# Fitting a minibinder to a Devosia response regulator

A proline, set in a loop between a lysine and a phenylalanine, was the landmark of our site. Beside it ran a helix bearing hydrophobic and acidic side chains. Both belonged to the target, a response regulator from Devosia.

Target sequence: MQNMRRLVIVEDEPLISLMIEEIATDLGWHTEGCAYTESEALTLLKACAPTLALLDINLGSTTSLKVAEACRARGIPIVFTTGYMVRDIPTECGGAPILAKPFSQDDLEIAFARATGMSVLQAAC

Starting minibinder, 94 residues: HLPPEEYLEVVLERIKGYVKEFLKDYVSDERVDEFMEDAEVFLKQMLREGRAAPSAILYAVPMLANEYFPHVSPEILFGLFKYLKENAPEIFAN

A model of the two together, with the target as the first chain:
């Protein structure tokens, strides 16, 4: 049986990436890979078939908006994360769920359910 | 049932000893005290503005330490995150 909870993480801070992976594992998600840059993320997306992408909007010198377009082109659901001060959300984020740091496991679970259409009840099993 | 800001104060006071013990070889107790005070101020503001939920507080501590102590490696701070999960599990249950 193929796991329907396959995650890609795009986040430029290694601690945050590790914490997200740990939290997502506790929620029953398998991380297909992590990328720290736009270029790495685009390469990673070519190498796997995730069922969800978690994208930090700000990757330092670039944004993840081109990565988001690549996800949308393949019908991959998106959750965005953003820094501690959420001021202006790019319109390119569309209606995808956005999580401001800091966020809890419950926040992540709800955002994942919203992006994928999965039930929170089924996810908690 | 505590108001969110009082809950924050309780949680941060409960974990301060764990933070000091885990980081003792990297950060002085005085520097941890300064960090925890600044984190409390910041997180209270986030709660007042509705930008964080009380359940996020324990996840926030390692994330904020990452900014406050740039000389401490991400791997050590991830270890802190796991240490807090193990030693204060009732806080993560919310």
């Amino acid at each position: 049986m193929q796991n329907m909870r396959r995650l890609v993480i795009v986040e430029d801070e290694p601690l945050i990436s590790l914490m997200i992976e740990e939290i997502a594992t506790d929620l029953g998600w398998h991380t297909e890979g992590c990328a720290y840059t736009e270029s790495e993320a685009l390469t990673l997306l070519k190498a796997c078939a995730p069922t969800l992408a978690l994208l930090d909007i700000n990757l330092g010198s670039t944004t993840s908006l081109k990565v988001a377009e690549a996800c949308r082109a393949r019908g991959i659901p998106i959750v965005f994360t953003t820094g501690y001060m959420v001021r202006d959300i790019p319109t390119e984020c569309g209606g995808a769920p956005i999580l401001a740091k800091p966020f809890s496991q419950d926040d992540l679970e709800i955002a994942f359910a919203r992006a994928t259409g999965m039930s929170v009840l089924q996810a908690a099993c | 049932h505590l108001p969110p800001e009082e809950y924050l104060e309780v949680v941060l006071e409960r974990i301060k000893g764990y933070v000091k013990e885990f980081l003792k070889d990297y950060v002085s107790d005085e520097r941890v005290d300064e960090f925890m005070e600044d984190a409390e101020v910041f997180l209270k503001q986030m709660l007042r503005e509705g930008r964080a939920a009380p359940s996020a507080i324990l996840y926030a501590v390692p994330m904020l330490a990452n900014e406050y102590f740039p000389h401490v490696s991400p791997e050590i701070l991830f270890g802190l995150f796991k240490y807090l999960k193990e030693n204060a599990p009732e806080i993560f249950a919310n």

The binder's helix 3 lay across target P102 and M19, while helix 4 followed the target's helix from P14 to D26. Every structure and binding effect here was computed, and none was measured. Each mutant was made from the best design so far, the parent, and compared with it.

## Y59R and L64I

We began in helix 3, where Y59 touched target I23, S104 and Q105, and L64 touched target Y84. The predicted outcome was a large loss of binding. The mutant could not be placed reliably. A charge near hydrophobic residues may have been costly, though either change could have been responsible.

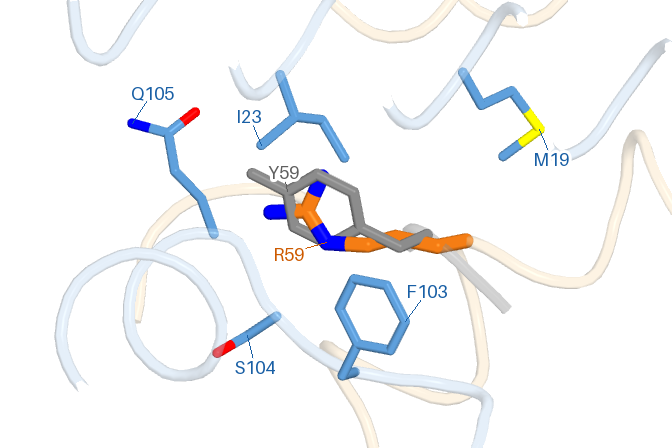
Y59R near target I23, S104 and Q105, with the old side chain gray, the new one orange and target residues blue. The close-ups each come from a single predicted structure, whose polar contacts are dashed; the description keeps to bonds found in a majority of the models.

## F42S and F78N

F42, in helix 2, rested on target Y84; F78, in helix 4, covered target L18, M19 and E22. This pair was predicted to benefit binding, and the mutant became the parent. S42 only grazed Y84 and N78 kept just L18, but binder R51 gained hydrogen bonds to the target backbone at A100 and P102, as did binder S55 at Q105. Perhaps these outweighed the lost packing.

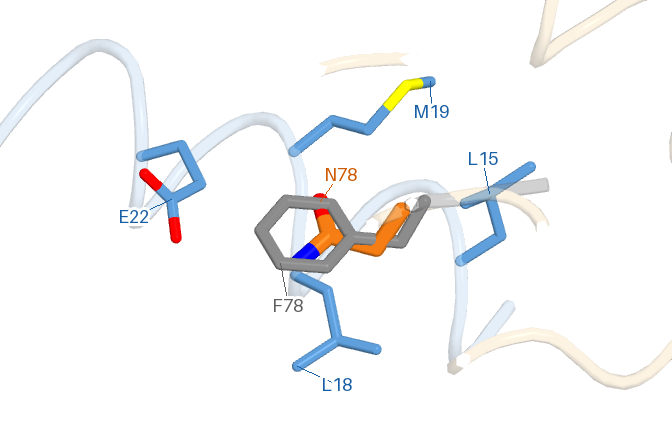
F78N beside target L18, M19 and E22.

## R51W and P74V

Besides making those bonds, loop residue R51 leaned on target Y84; P74, in helix 4, met target P14 and L15. Of parent and mutant, the better predicted binder was the parent, by far. No dependable complex emerged, possibly because tryptophan could not reproduce arginine's bonds, or because proline had shaped helix 4.

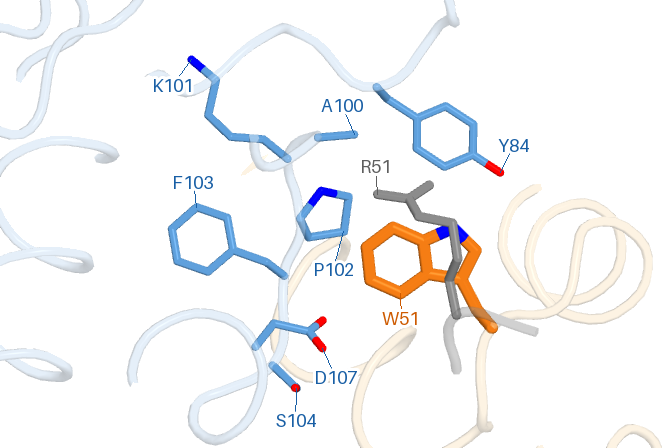
R51W, laid onto the parent's pose, near target Y84, A100 and P102.

## N78H and F81K

In helix 4, N78 touched target L18, and F81 covered target M19, E22 and I23. With these changes, predicted binding dropped sharply. The binder's placement became uncertain; lysine probably made a poor cover for methionine and isoleucine, despite the nearby acid.

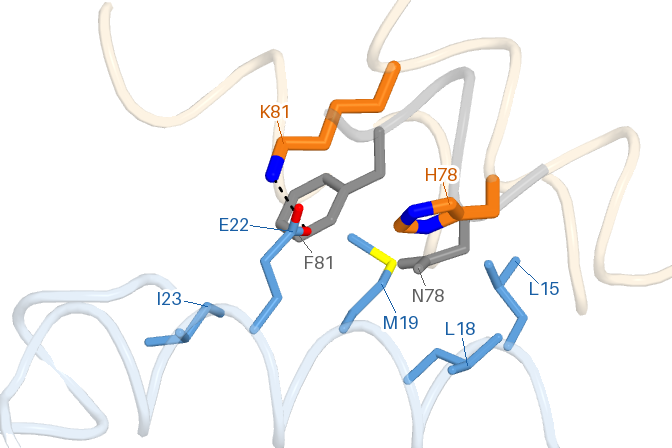
N78H and F81K facing target L18, M19, E22 and I23.

## A60I and F81Y

A60, in helix 3, sat against target P102, and F81 against the target's helix. The computed result was a large loss, with no trustworthy bound arrangement. Isoleucine may have crowded the proline, but this mutant alone could not separate the changes.

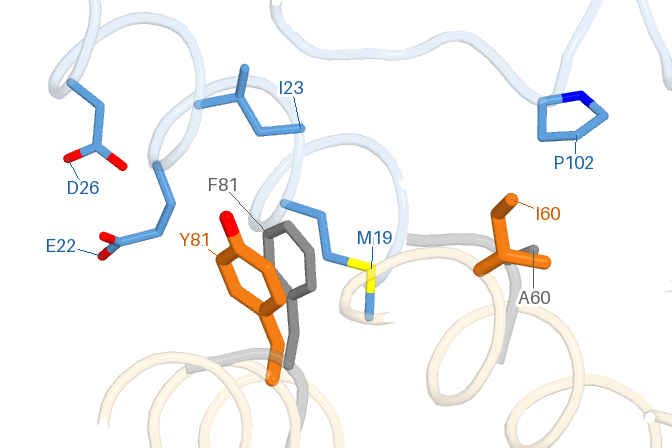
A60I and F81Y with target M19, E22, I23 and P102.

## Y59F and N78F

Binder Y59 now touched target M19, P102 and F103, while N78 reached only target L18. These changes were predicted to help binding, and both were carried forward. F59 added target I16, I20, I23 and K101, and the restored F78 regained M19 and E22. Without its hydroxyl, ring 59 plausibly settled deeper between the target's helix and loop, although either change could have helped. Binder R51 moved its hydrogen bonding to target Y84's backbone.

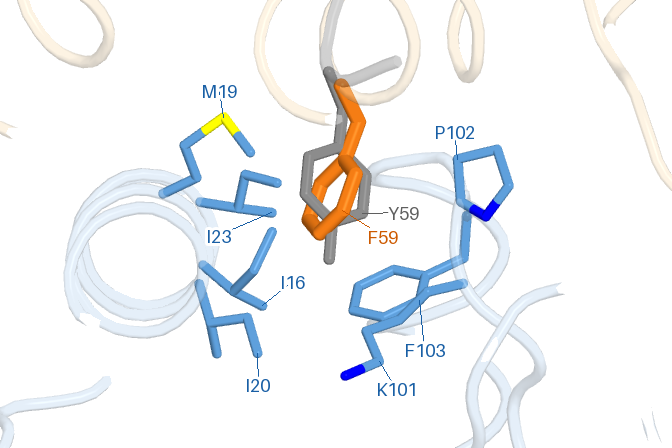
Y59F among target I16, M19, I20, I23, P102 and F103.

## S42G and R51L

Binder S42 had no steady partner, and R51 bonded to target Y84's backbone. Neither parent nor mutant was the better predicted binder, so the parent stayed. G42 remained unengaged, while L51 packed against Y84, perhaps offsetting the missing bond.

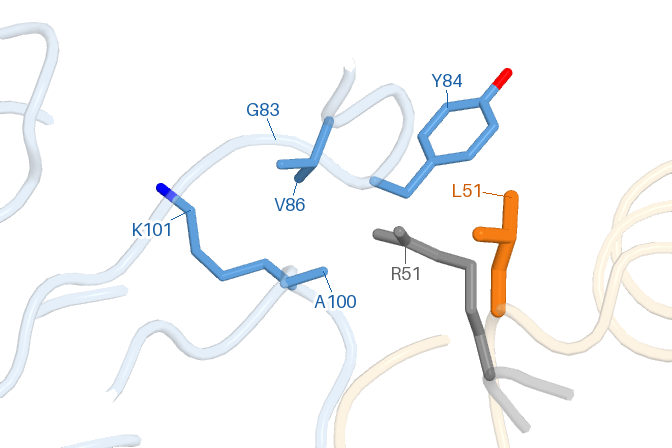
R51L near target G83, Y84 and V86.

## R51I and A56T

R51 held that same bond, and A56, in helix 3, touched target P102 and F103. Predicted binding stayed level. I51 lay against target Y84 and T56 added target S104, suggesting some spare room around position 56.

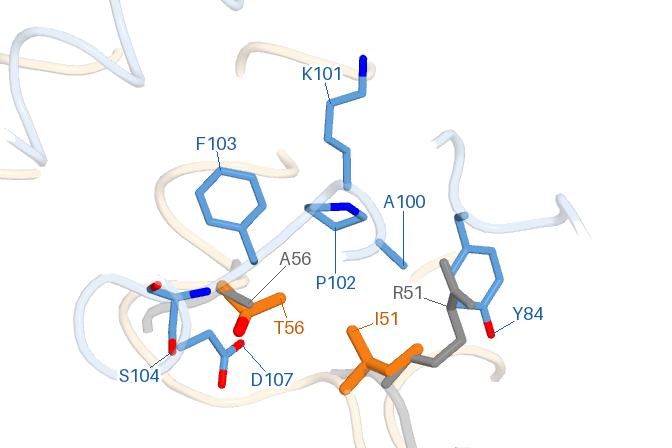
R51I and A56T with target Y84, P102, F103 and S104.

## Q45R and M46L

In helix 2, Q45 made no lasting contact, while M46 spanned target Y84 and P102. The modelled outcome was essentially no change. R45 found no partner and L46 kept only P102, so the tyrosine contact seemed dispensable.

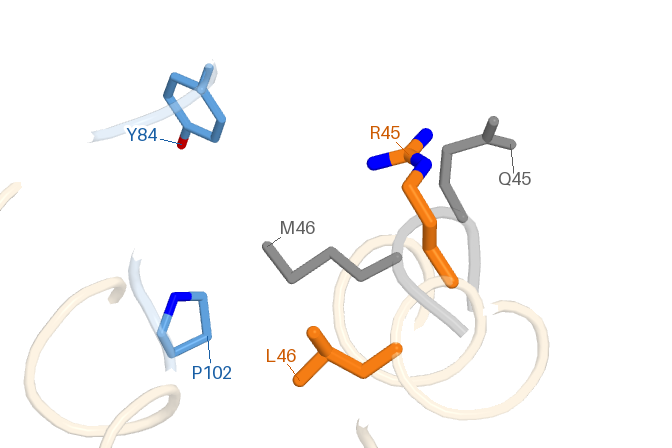
Q45R and M46L near target Y84 and P102.

## Q45E and P62V

Binder Q45 was unengaged, and P62, in helix 3, touched target M19. This pair was predicted to be neutral for binding. E45 brushed target Y84 and V62 added target L15, while gains and losses along the target's loops may have cancelled out.

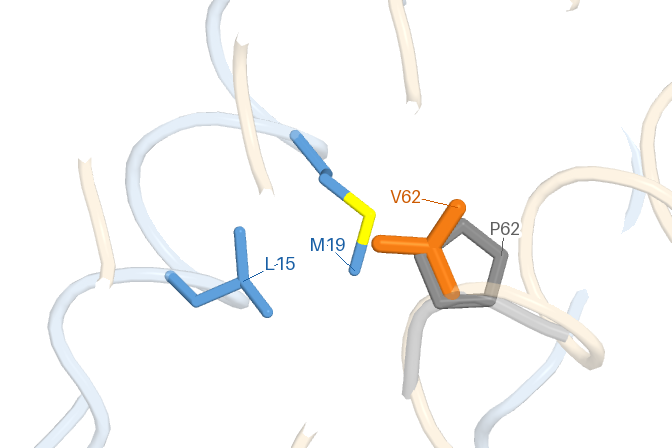
P62V beside target L15 and M19.

## E49A and F81L

E49, in helix 2, had no regular partner; binder F81 covered target M19, E22 and I23. Of the two designs, the parent was expected to bind far better. A49 stayed clear and L81 retained only M19, pointing to the lost ring as the likelier cause.

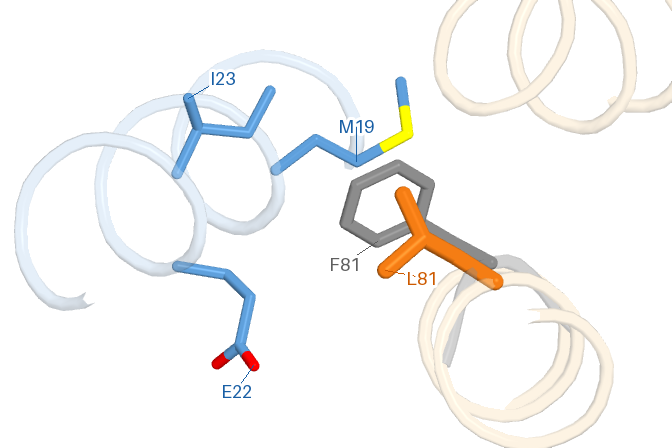
F81L facing target M19, E22 and I23.

## F59Q and K85N

Binder F59 filled the hydrophobic groove between the target's helix and loop, and K85, in helix 4, formed salt bridges with target E22 and D26. Predicted binding dropped. Q59 kept target M19 and P102 and bonded to F103's backbone, but lost the isoleucines; N85 lost the bridges. Either loss could have mattered.

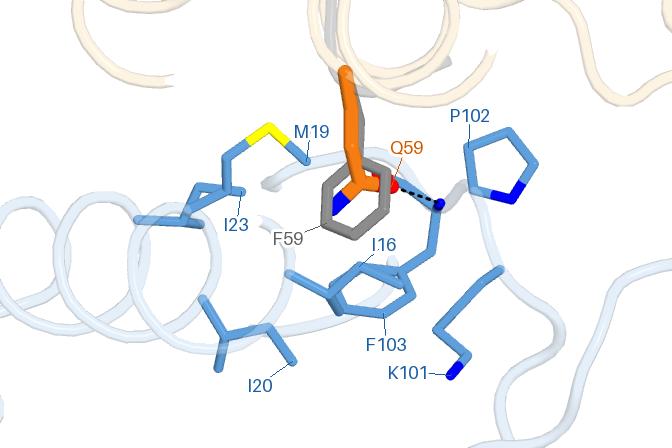
F59Q among target I16, M19, I20, I23, P102 and F103.

## P74K and L77K

In helix 4, P74 touched target P14 and L15, and L77 also touched L15. The predicted effect on binding was negligible. K74 met target P14 and L18, and K77 kept L15, presumably because lysine's hydrocarbon stem could pack while its charge stayed in water.

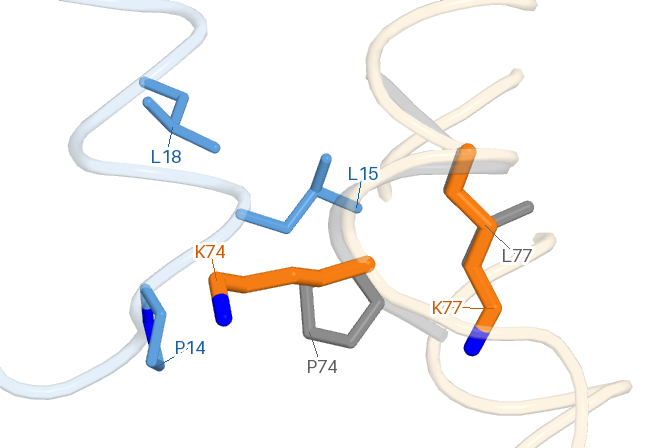
P74K and L77K near target P14, L15 and L18.

## E49S and F81Y

Again, binder E49 was unengaged and F81 lay over target M19, E22 and I23. The changes were computed to be neutral. S49 stayed free, Y81 kept M19 and E22, and binder N66 gained a hydrogen bond to target E13. An aromatic ring apparently sufficed, casting suspicion on A60I in the earlier pairing, albeit in a different parent.

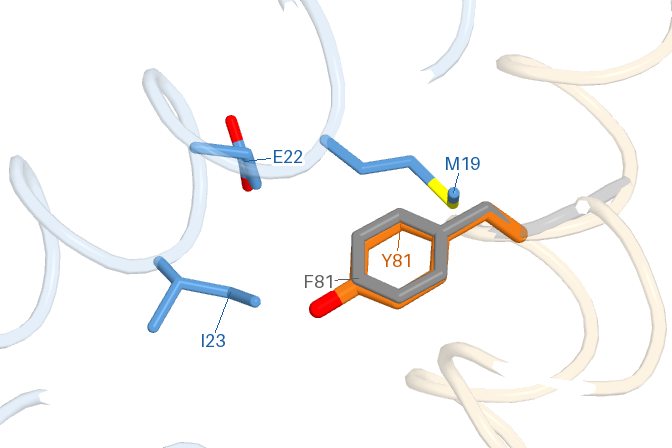
F81Y facing target M19, E22 and I23.

## A56F and N66L

In helix 3, A56 met target P102 and F103, and N66 met target L15. Neither design emerged as the better predicted binder. F56 added target S104 and L66 added target E13, but binder R51 lost its bond to Y84, perhaps an even trade.

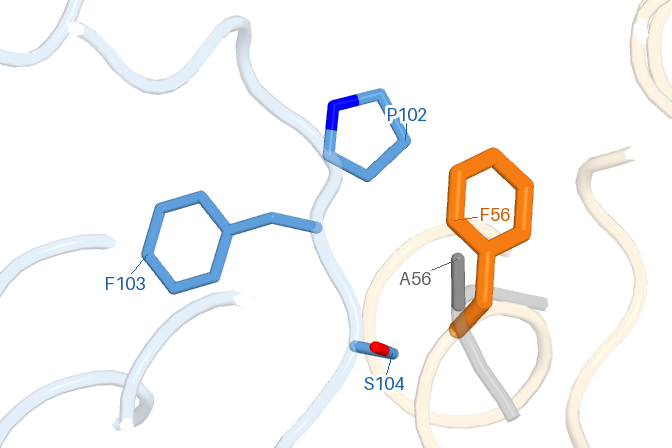
A56F beside target P102, F103 and S104.

## R51M and F81M

Binder R51 bonded to target Y84, and F81 covered target M19, E22 and I23. Predicted binding fell steeply. M51 rested on target Y84 and P102, while M81, like leucine before it, held only M19. The missing ring again looked responsible, since other aliphatic residues at 51 had been tolerated.

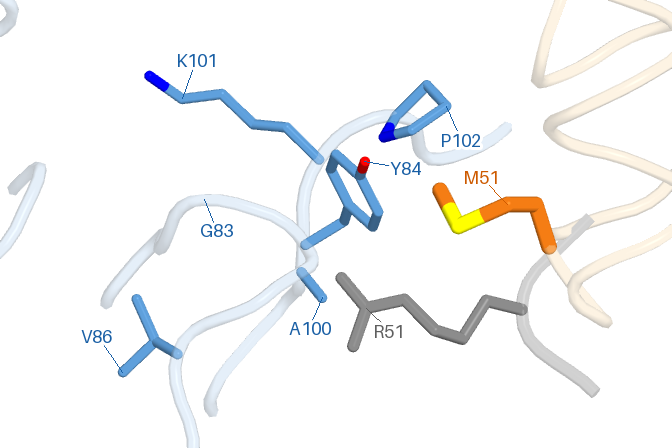
R51M near target Y84 and P102.

## R51M and A56E

Here the same change at R51, target Y84's partner, accompanied one at binder A56, against target P102 and F103. The predicted outcome was a loss. M51 only skimmed target A100 and P102. E56 left P102, touched target F103 and S104, and approached target D107, whose like charge probably repelled it.

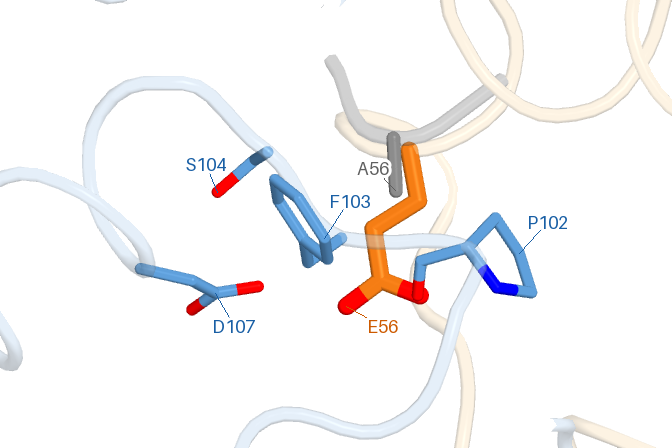
A56E near target P102, F103, S104 and D107.

## M46R and L77A

Binder M46 touched target Y84 and P102, and L77 touched target L15. This pair was predicted to harm binding greatly. Both new residues kept those partners, and R46 bonded to Y84's backbone as binder R51 let go. Binder M63 lost target K101, and P74 lost target P14. These modest shifts did not explain so large a loss.

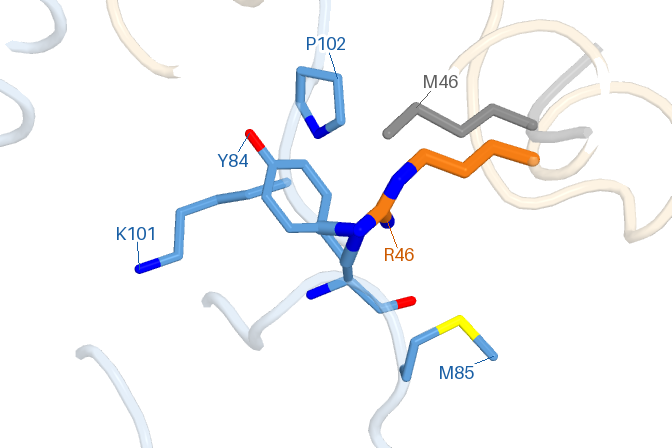
M46R beside target Y84 and P102.

## Q45E and A56E

Binder Q45 lacked a steady contact, and A56 sat on target P102 and F103. The better predicted binder of the two was the parent. E45 remained free, while E56 again left P102 and neared target D107. Because Q45E had been tolerated before, repulsion at 56 was the likelier reason.

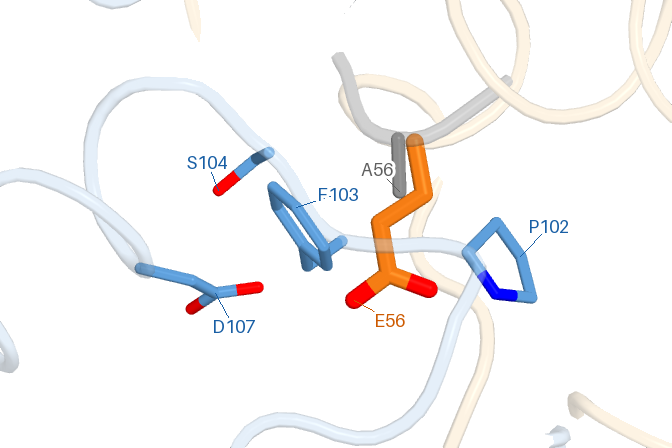
A56E with target P102, S104 and D107.

## What this target wanted

The best design was the mutant made by Y59F and N78F: HLPPEEYLEVVLERIKGYVKEFLKDYVSDERVDEFMEDAEVSLKQMLREGRAAPSAILFAVPMLANEYFPHVSPEILFGLFKYLKENAPEIFAN

With F78 restored, it differed from the start only by F42S and Y59F, yet was predicted to bind far better, in a confidently modelled complex.

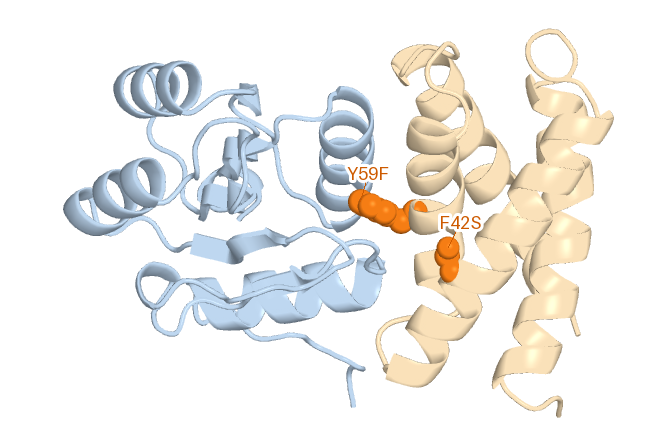
The final complex, target pale blue and binder pale orange, with the side chains changed by F42S and Y59F as orange spheres.

The predictions favored an aromatic core on the binder: phenylalanine at 59, between the target's helix and P102, and phenylalanine or tyrosine at 81, over target M19 and E22. Binder F78 extended that cover, M46, A60 and M63 surrounded target P102, and K85 paired with target E22 and D26, though none was tested alone. Binder positions 42, 45, 49, 62, 66 and 74 accepted alternatives, as did 51 with leucine or isoleucine and 56 with threonine or phenylalanine.

As far as paired changes could tell us, the predictions disfavored arginine or glutamine at 59, a nonaromatic side chain at 81, and an acid at 56 facing target D107. They also suggested caution with bulk at 60, tryptophan at 51, and M46R together with L77A.